# Designing a minibinder for a dUTPase-like protein

The target is a dUTPase-like domain-containing protein from a marine sediment metagenome: MKIGFGKVNKLAMIPEENAGIIPIVTPTPLEIQAGERIDLKTGLVVRVPEGYILGIQSEPSILVHKGLEVLGPTFVAPEDEAELIIPLLNVGKGQLNLHSGMQVAVALLHVIEPVEIETFSPEEPKVLKRPPRRPRSDPFKFEVS

The starting design is a three-helix minibinder of 67 residues: GFEEQRERLQRAMRELAREVIERDGDDDEDDRRRIRRKLRRVLREWVILNVPNANPEAIESYIDSVQ

The predicted pose of the binder on its target:
Amino acid sequence: MKIGFGKVNKLAMIPEENAGIIPIVTPTPLEIQAGERIDLKTGLVVRVPEGYILGIQSEPSILVHKGLEVLGPTFVAPEDEAELIIPLLNVGKGQLNLHSGMQVAVALLHVIEPVEIETFSPEEPKVLKRPPRRPRSDPFKFEVS
Amino acid sequence: GFEEQRERLQRAMRELAREVIERDGDDDEDDRRRIRRKLRRVLREWVILNVPNANPEAIESYIDSVQ
Repeated sequence: MKIGFGKVNKLAMIPEENAGIIPIVTPTPLEIQAGERIDLKTGLVVRVPEGYILGIQSEPSILVHKGLEVLGPTFVAPEDEAELIIPLLNVGKGQLNLHSGMQVAVALLHVIEPVEIETFSPEEPKVLKRPPRRPRSDPFKFEVS
Repeated sequence: GFEEQRERLQRAMRELAREVIERDGDDDEDDRRRIRRKLRRVLREWVILNVPNANPEAIESYIDSVQ
């Protein structure tokens, strides 16, 4: 299967997969204060194949060494056509400075199982498996199960 | 279980990050080596958990590329 990347501006940087892991980089320099959240505009649009979902998450070495965390998870579905925007948090004690092209996150492609939602009407659960404790009378509650 | 491994990994990553953050400016070579060793173990488990069918060579290649 193929995952597609498109640019919505000239600064965007198409990632190169490594061992099933897709590194996501910042297209612009970033200054992120200690404790600050930013929303990074990657300049990328992703075409996710049907039957999959793309998850954006923290990379462990970047989290450990730079204190940069992806607030998440962020997911991209096959029907999504919007620019990929990644919420980032600096969990370090000082200002974090990143140059253009530095990695901020990873993207991982996951197979998803289609789910059919079935509606049912619950039976009253007050029987047989375990007798319910009798509801206490309460002046503000008139419902009894 | 799978969910228990994920939780353990997240705790390990955050604990290591806290160690690095709290030692900022402390240039102890033994501590750096210890943290790097722990991070390699965490990275290996993290790749295995998140990359189905990763072979050992690909796992070590990724770990080396981010170290």

The site includes target helix residues P60, S61 and L63 to K66, strand residues Q57, E69, V106, L108 and H110, and loop residues such as N18, A19, I21, E59, G92 and K93. All structures and effects on binding here come from prediction, not experiment.

Each variant makes one or two swaps in the binder and is compared with the running best, initially the starting design.

## Variant 1: L16K and L39F

Problem: What happens with lysine in helix 1 and phenylalanine in helix 2?

Solution: L16K with L39F is expected to reduce affinity sharply. Binder L16 packed against target V64, and L39 against target P60, S61, V64 and H65. The variant cannot be placed reliably. Either charge or bulk could disrupt this largely nonpolar patch.

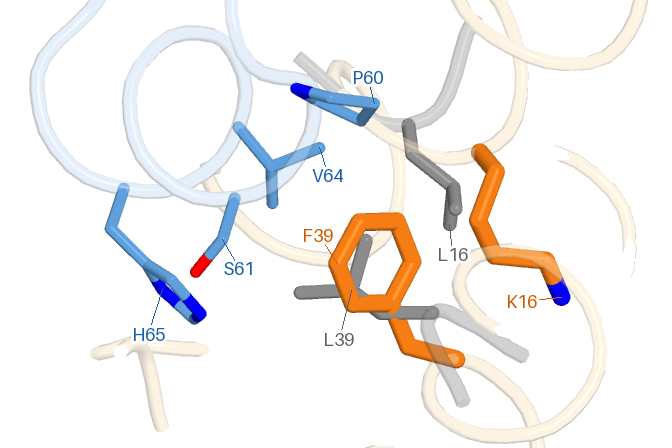
L39F and L16K beside target P60, S61, V64 and H65, with old side chains gray, new ones orange and target residues blue. Throughout, dashed lines are the polar contacts of just the one model drawn; the text counts only contacts that most of the models share.

## Variant 2: E22Q and L39T

Problem: How do a neutral amide at 22 and threonine at 39 fare?

Solution: E22Q with L39T underperforms badly in silico. Binder position 22 grazes target K93 either way. T39 loses target P60 and S61 and only brushes V64 and H65, so the shorter, more polar side chain is the likelier cause.

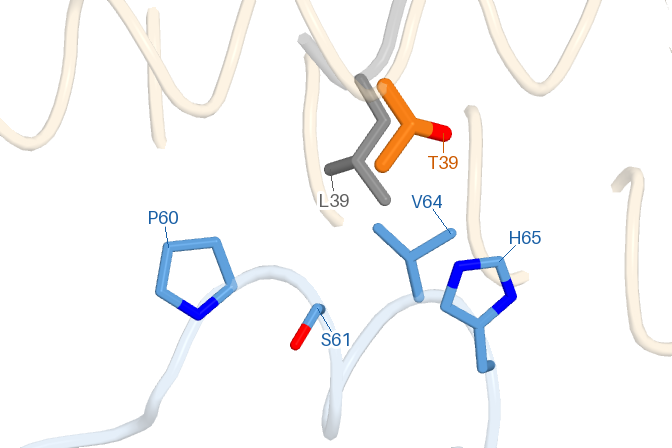
L39T near target P60, S61, V64 and H65.

## Variant 3: S65G

Problem: What does removing a small side chain from helix 3 do?

Solution: S65G leaves predicted affinity essentially unchanged and is not kept. Binder S65 only skimmed target N18, and glycine makes no lasting contact, so there seems to have been little to lose.

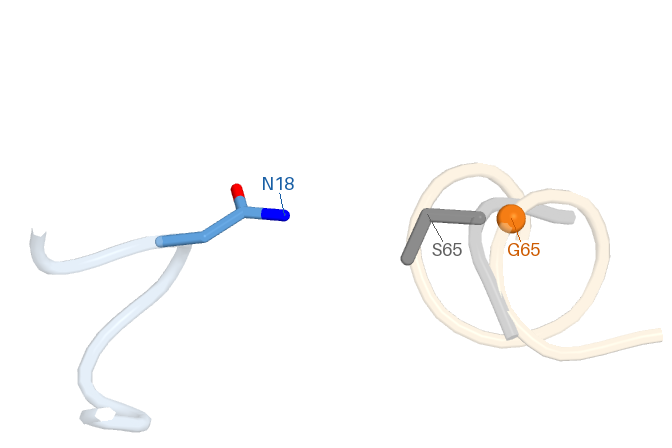
S65G beside target N18.

## Variant 4: Y62M

Problem: How does methionine compare with tyrosine in helix 3?

Solution: Y62M is expected to reduce affinity greatly. Binder Y62 packed against target I21 and E59 and hydrogen-bonded to the latter. Methionine retains only the I21 contact, and binder V66 leaves target S61. A nonpolar chain probably serves the acidic E59 poorly.

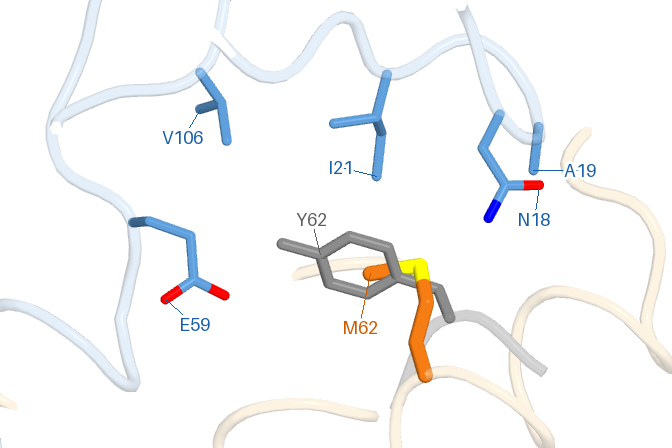
Y62M among target N18, A19, I21, E59 and V106.

## Variant 5: L39R and V66M

Problem: What follows from longer side chains in helices 2 and 3?

Solution: L39R with V66M underperforms severely in silico. Binder L39 lay against the target helix and V66 against its S61, but now no dependable complex emerges. Burying arginine's charge may be costly, though methionine could share the blame.

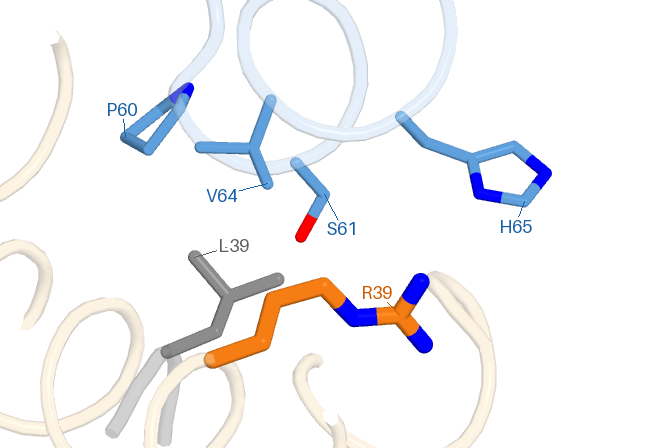
L39R by target P60, S61, V64 and H65.

## Variant 6: F2Y and R6L

Problem: What do tyrosine and leucine do early in helix 1?

Solution: F2Y with R6L is expected to enhance affinity and becomes the running best. Neither old residue touched the target consistently. Now binder Y2 hydrogen-bonds to target Q57 and rests on H110, L6 packs against Q57, and W46 also hydrogen-bonds to it. Surrounding this amide plausibly outweighs the lost contact between binder V20 and target V64, though the swaps' shares are unknown.

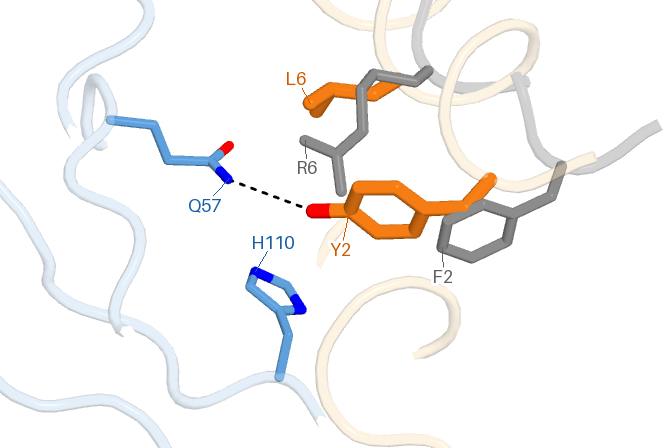
F2Y and R6L near target Q57 and H110, with the old binder superimposed on the new pose.

## Variant 7: M13V and A17G

Problem: What comes of shrinking two residues in helix 1?

Solution: For M13V with A17G, the model expects a steep fall in affinity. Binder M13 covered target P60 and L63, whereas valine meets L63 and V64. Position 17 goes from grazing target L63 and V64 to grazing V64 alone. Binder Y2 loses its bond to target Q57, and R14 its salt bridge to target E69. Both swaps may also destabilize the helix.

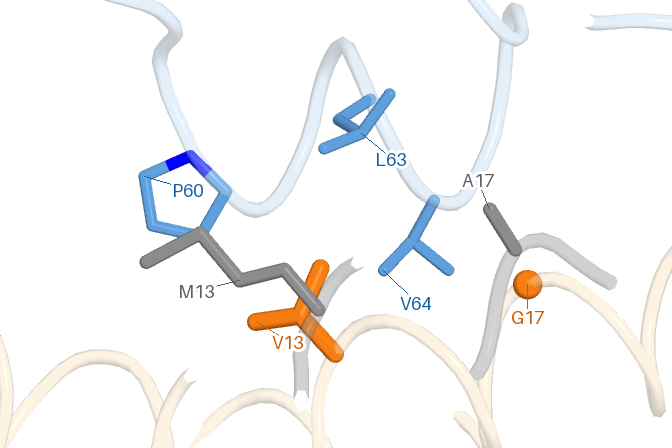
M13V and A17G facing target P60, L63 and V64.

## Variant 8: Y62F

Problem: What happens if the ring at 62 loses its hydroxyl?

Solution: Y62F underperforms by a wide margin in silico. The binder's ring still packs against target I21 but cannot hydrogen-bond to E59. As with methionine, leaving that carboxylate without its donor is the likely cost.

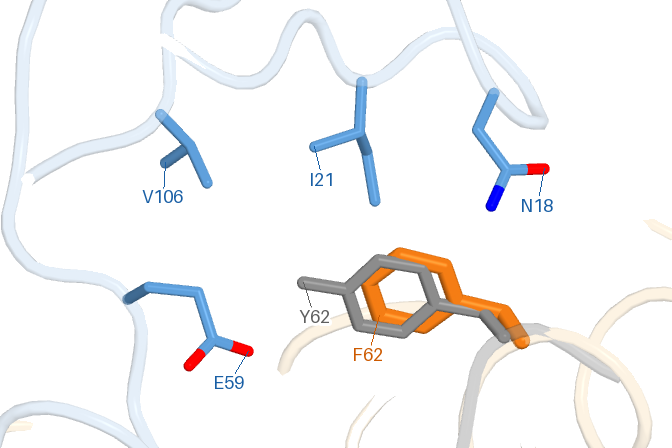
Y62F among target N18, I21, E59 and V106.

## Variant 9: V66I

Problem: What does one extra carbon do at the end of helix 3?

Solution: V66I is expected to reduce affinity substantially. Binder V66 packed against target E59 and S61, with a backbone hydrogen bond to S61. Isoleucine hardly reaches either, and binder L39 leaves target P60, suggesting that the bulk disturbs the local fit.

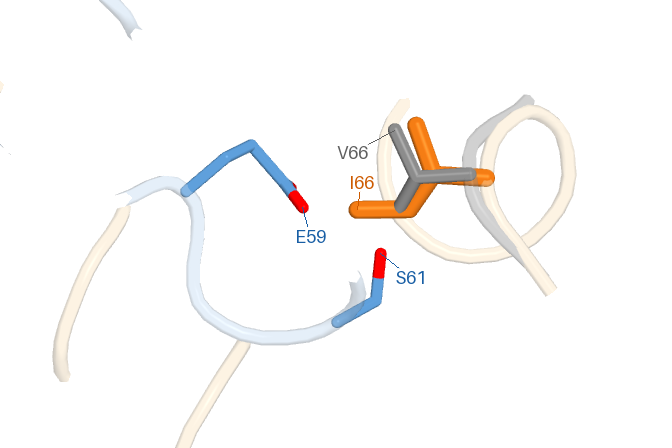
V66I next to target E59 and S61.

## Variant 10: I21F

Problem: How does an aromatic ring fare late in helix 1?

Solution: I21F outperforms the running best in silico and replaces it. The binder's isoleucine contacted target G92 and K93, and phenylalanine adds K66 and G67. A flat ring probably suits the exposed glycine backbone and the lysines' hydrocarbon stems.

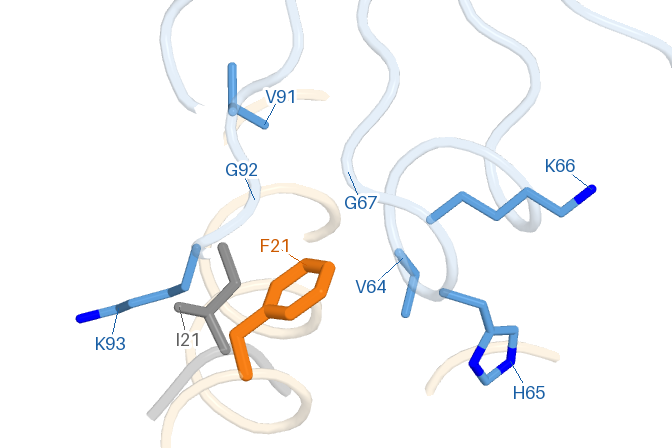
I21F near target K66, G67, G92 and K93.

## Variant 11: M13V

Problem: What does valine at 13 do on its own?

Solution: M13V is expected to reduce affinity, and I21F's design remains the running best. Valine keeps methionine's contacts with target P60 and L63, but binder Y2's hydrogen bond and L6's packing at target Q57 disappear, as does F21's contact with target K93. The shorter side chain may shift helix 1.

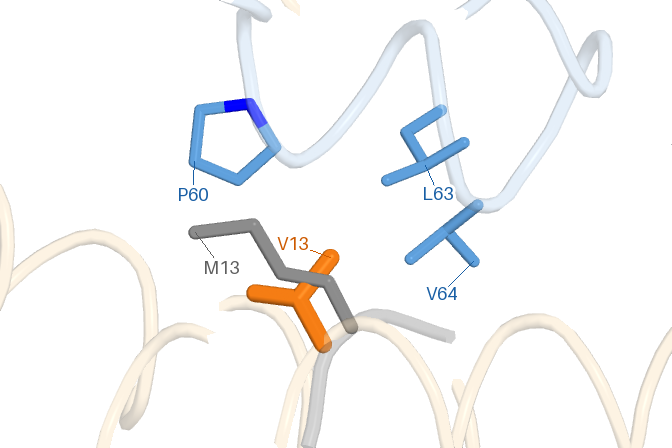
M13V facing target P60, L63 and V64.

## Variant 12: A17I

Problem: What happens with a larger, branched residue at 17?

Solution: A17I underperforms heavily in silico. Alanine sat against target V64, while isoleucine meets L63 instead. Binder M13 loses that same L63, and Y2 and L6 lose their hold on target Q57. The added bulk seems to displace helix 1.

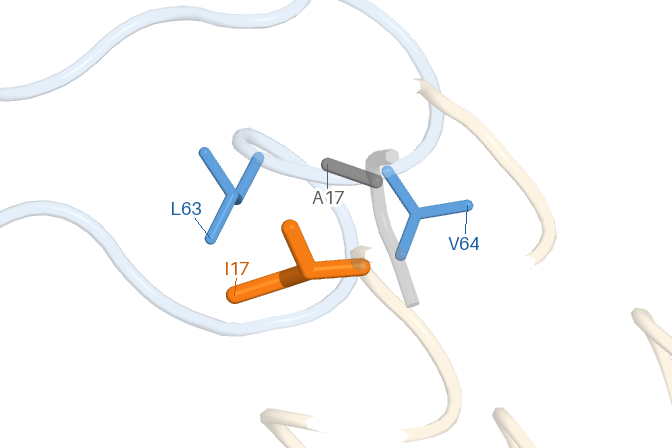
A17I beside target L63 and V64.

## Variant 13: L43F

Problem: How does phenylalanine compare with leucine midway along helix 2?

Solution: L43F is expected to reduce affinity considerably. Leucine touched target P60, and the ring adds E59. However, binder Y62 loses its hydrogen bond to that glutamate, and V66 leaves target E59 and S61. The ring apparently displaces a donor without supplying one.

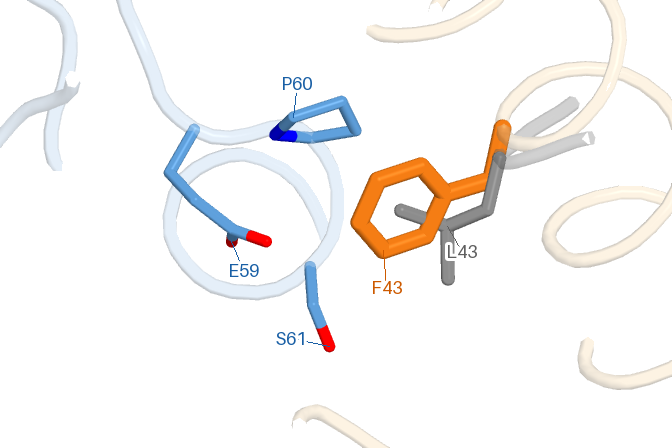
L43F by target E59, P60 and S61.

## Variant 14: M13V and Y62F

Problem: How do these two swaps behave together?

Solution: M13V with Y62F falls far behind in silico. Binder V13 still meets target P60 and L63, and F62 touches target I21 and E59 without tyrosine's hydrogen bond. Binder Y2, L6 and R14 also lose interactions with target Q57 and E69. Neither swap appears to compensate for the other.

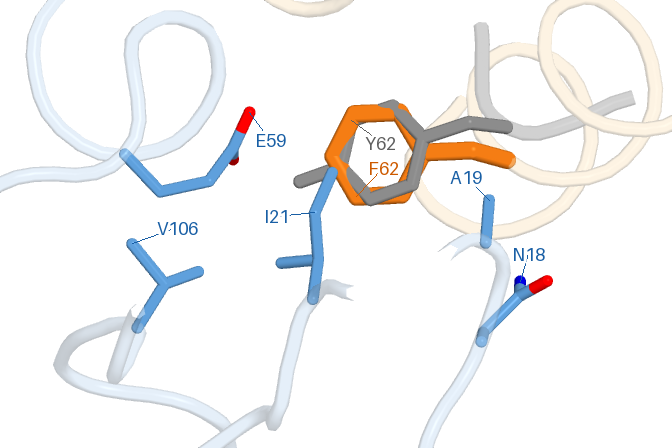
Y62F among target N18, A19, I21, E59 and V106.

## Variant 15: L16V and N50T

Problem: What do small branched residues do in helices 1 and 2?

Solution: L16V with N50T is expected to reduce affinity drastically. Binder L16 reached target V64 and N50 reached target L108. The variant has no trustworthy binding arrangement, so its contacts cannot reveal which swap is responsible.

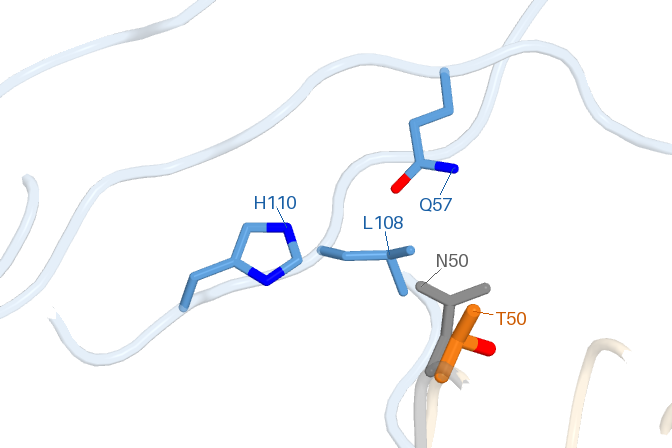
N50T near target Q57, L108 and H110.

## Variant 16: L6E and E22Q

Problem: What follows from adding an acid at 6 and removing one at 22?

Solution: L6E with E22Q underperforms strongly in silico. Binder position 22 still just brushes target K93. E6 gives up leucine's packing against target Q57, and binder Y2 and W46 both lose their hydrogen bonds there. L6E is thus the likelier cause, perhaps because glutamate prefers solvent.

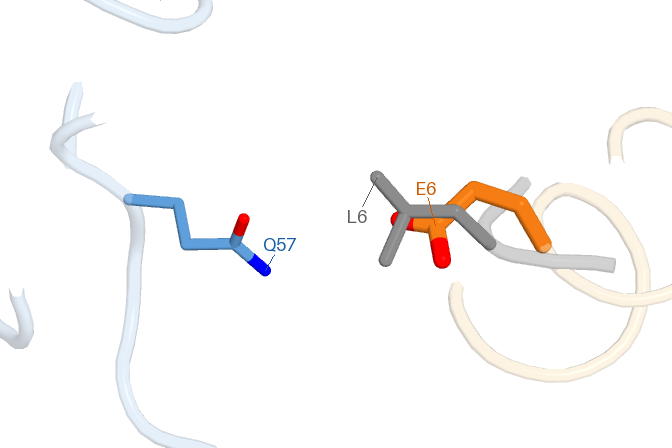
L6E beside target Q57.

## Variant 17: L43Y and A54M

Problem: What do tyrosine in helix 2 and methionine in the following loop do?

Solution: L43Y with A54M is expected to enhance affinity, making this the running best. Binder Y43 keeps leucine's contact with target P60 and adds packing and a hydrogen bond to E59. M54 reaches target A19, where alanine had no stable contact. As with L43F, binder Y62 loses its bond and V66 its packing, but here a new hydroxyl serves target E59. That may explain the contrast, although M54 could also contribute.

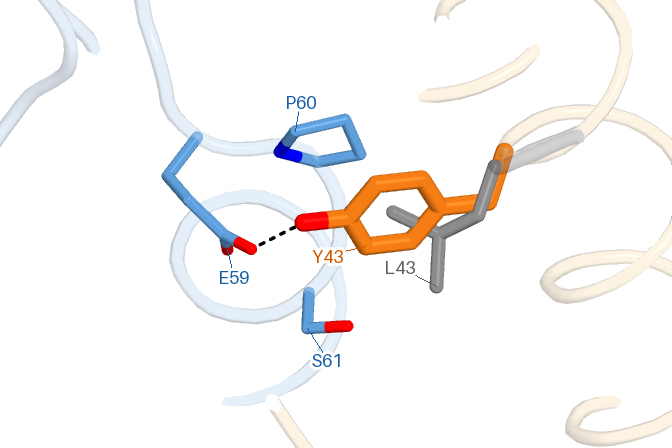
L43Y by target E59, P60 and S61.

## Variant 18: E22L and I35M

Problem: How do leucine in helix 1 and methionine in helix 2 fare?

Solution: E22L with I35M underperforms in silico and is dropped. Binder position 22 remains at the fringe of target K93, and 35 has no persistent target contact before or after. Binder F21 loses target H65 and L39 loses target P60, but the swapped residues' own contacts do not explain why.

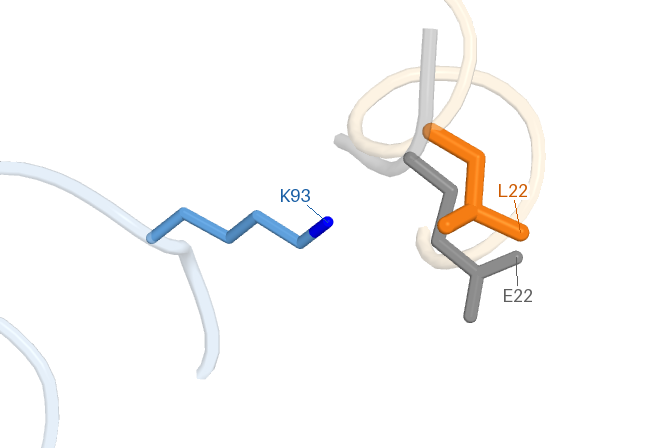
E22L near target K93.

## What this target wants

Variant 17 is the best overall, carrying F2Y, R6L, I21F, L43Y and A54M. It far outperforms the starting design in silico, with a confidently predicted interface.

Its sequence is: GYEEQLERLQRAMRELAREVFERDGDDDEDDRRRIRRKLRRVYREWVILNVPNMNPEAIESYIDSVQ

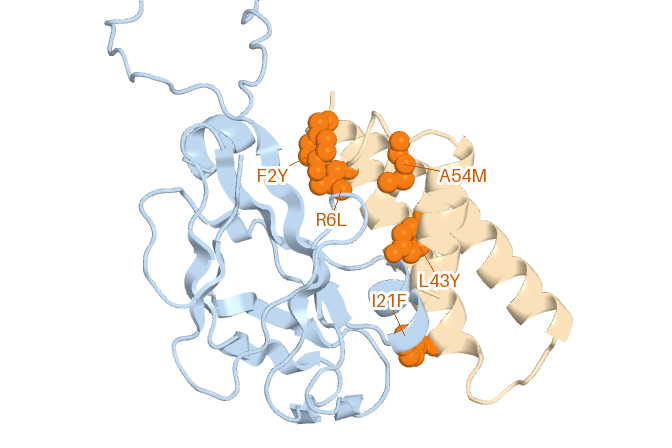
The final complex, with the target pale blue, the binder pale orange and side chains that differ from the start as orange spheres.

The predictions favor close nonpolar packing against target P60, L63 and V64, provided by binder M13, L16, a small A17 and L39. Beside this patch, aromatic binder F21 spreads across target H65 to G67, G92 and K93, while R14 forms a salt bridge with target E69.

They also favor hydrogen-bonding rings at two polar spots. Target Q57 takes bonds from binder Y2 and W46, with L6 packed alongside. Target E59 has a tyrosine partner in every running best, first binder Y62 and finally Y43. Binder W46 also covers target I21, P60 and V106, while N50, V51, M54 and Y62 extend the interface over target L108, I21, A19 and N18.

The predictions argue against leaving target E59 without a donor, shortening binder M13, or placing isoleucine at binder 17 or 66. Replacing binder L6, L16 or L39 also looks risky, though that evidence comes only from paired swaps.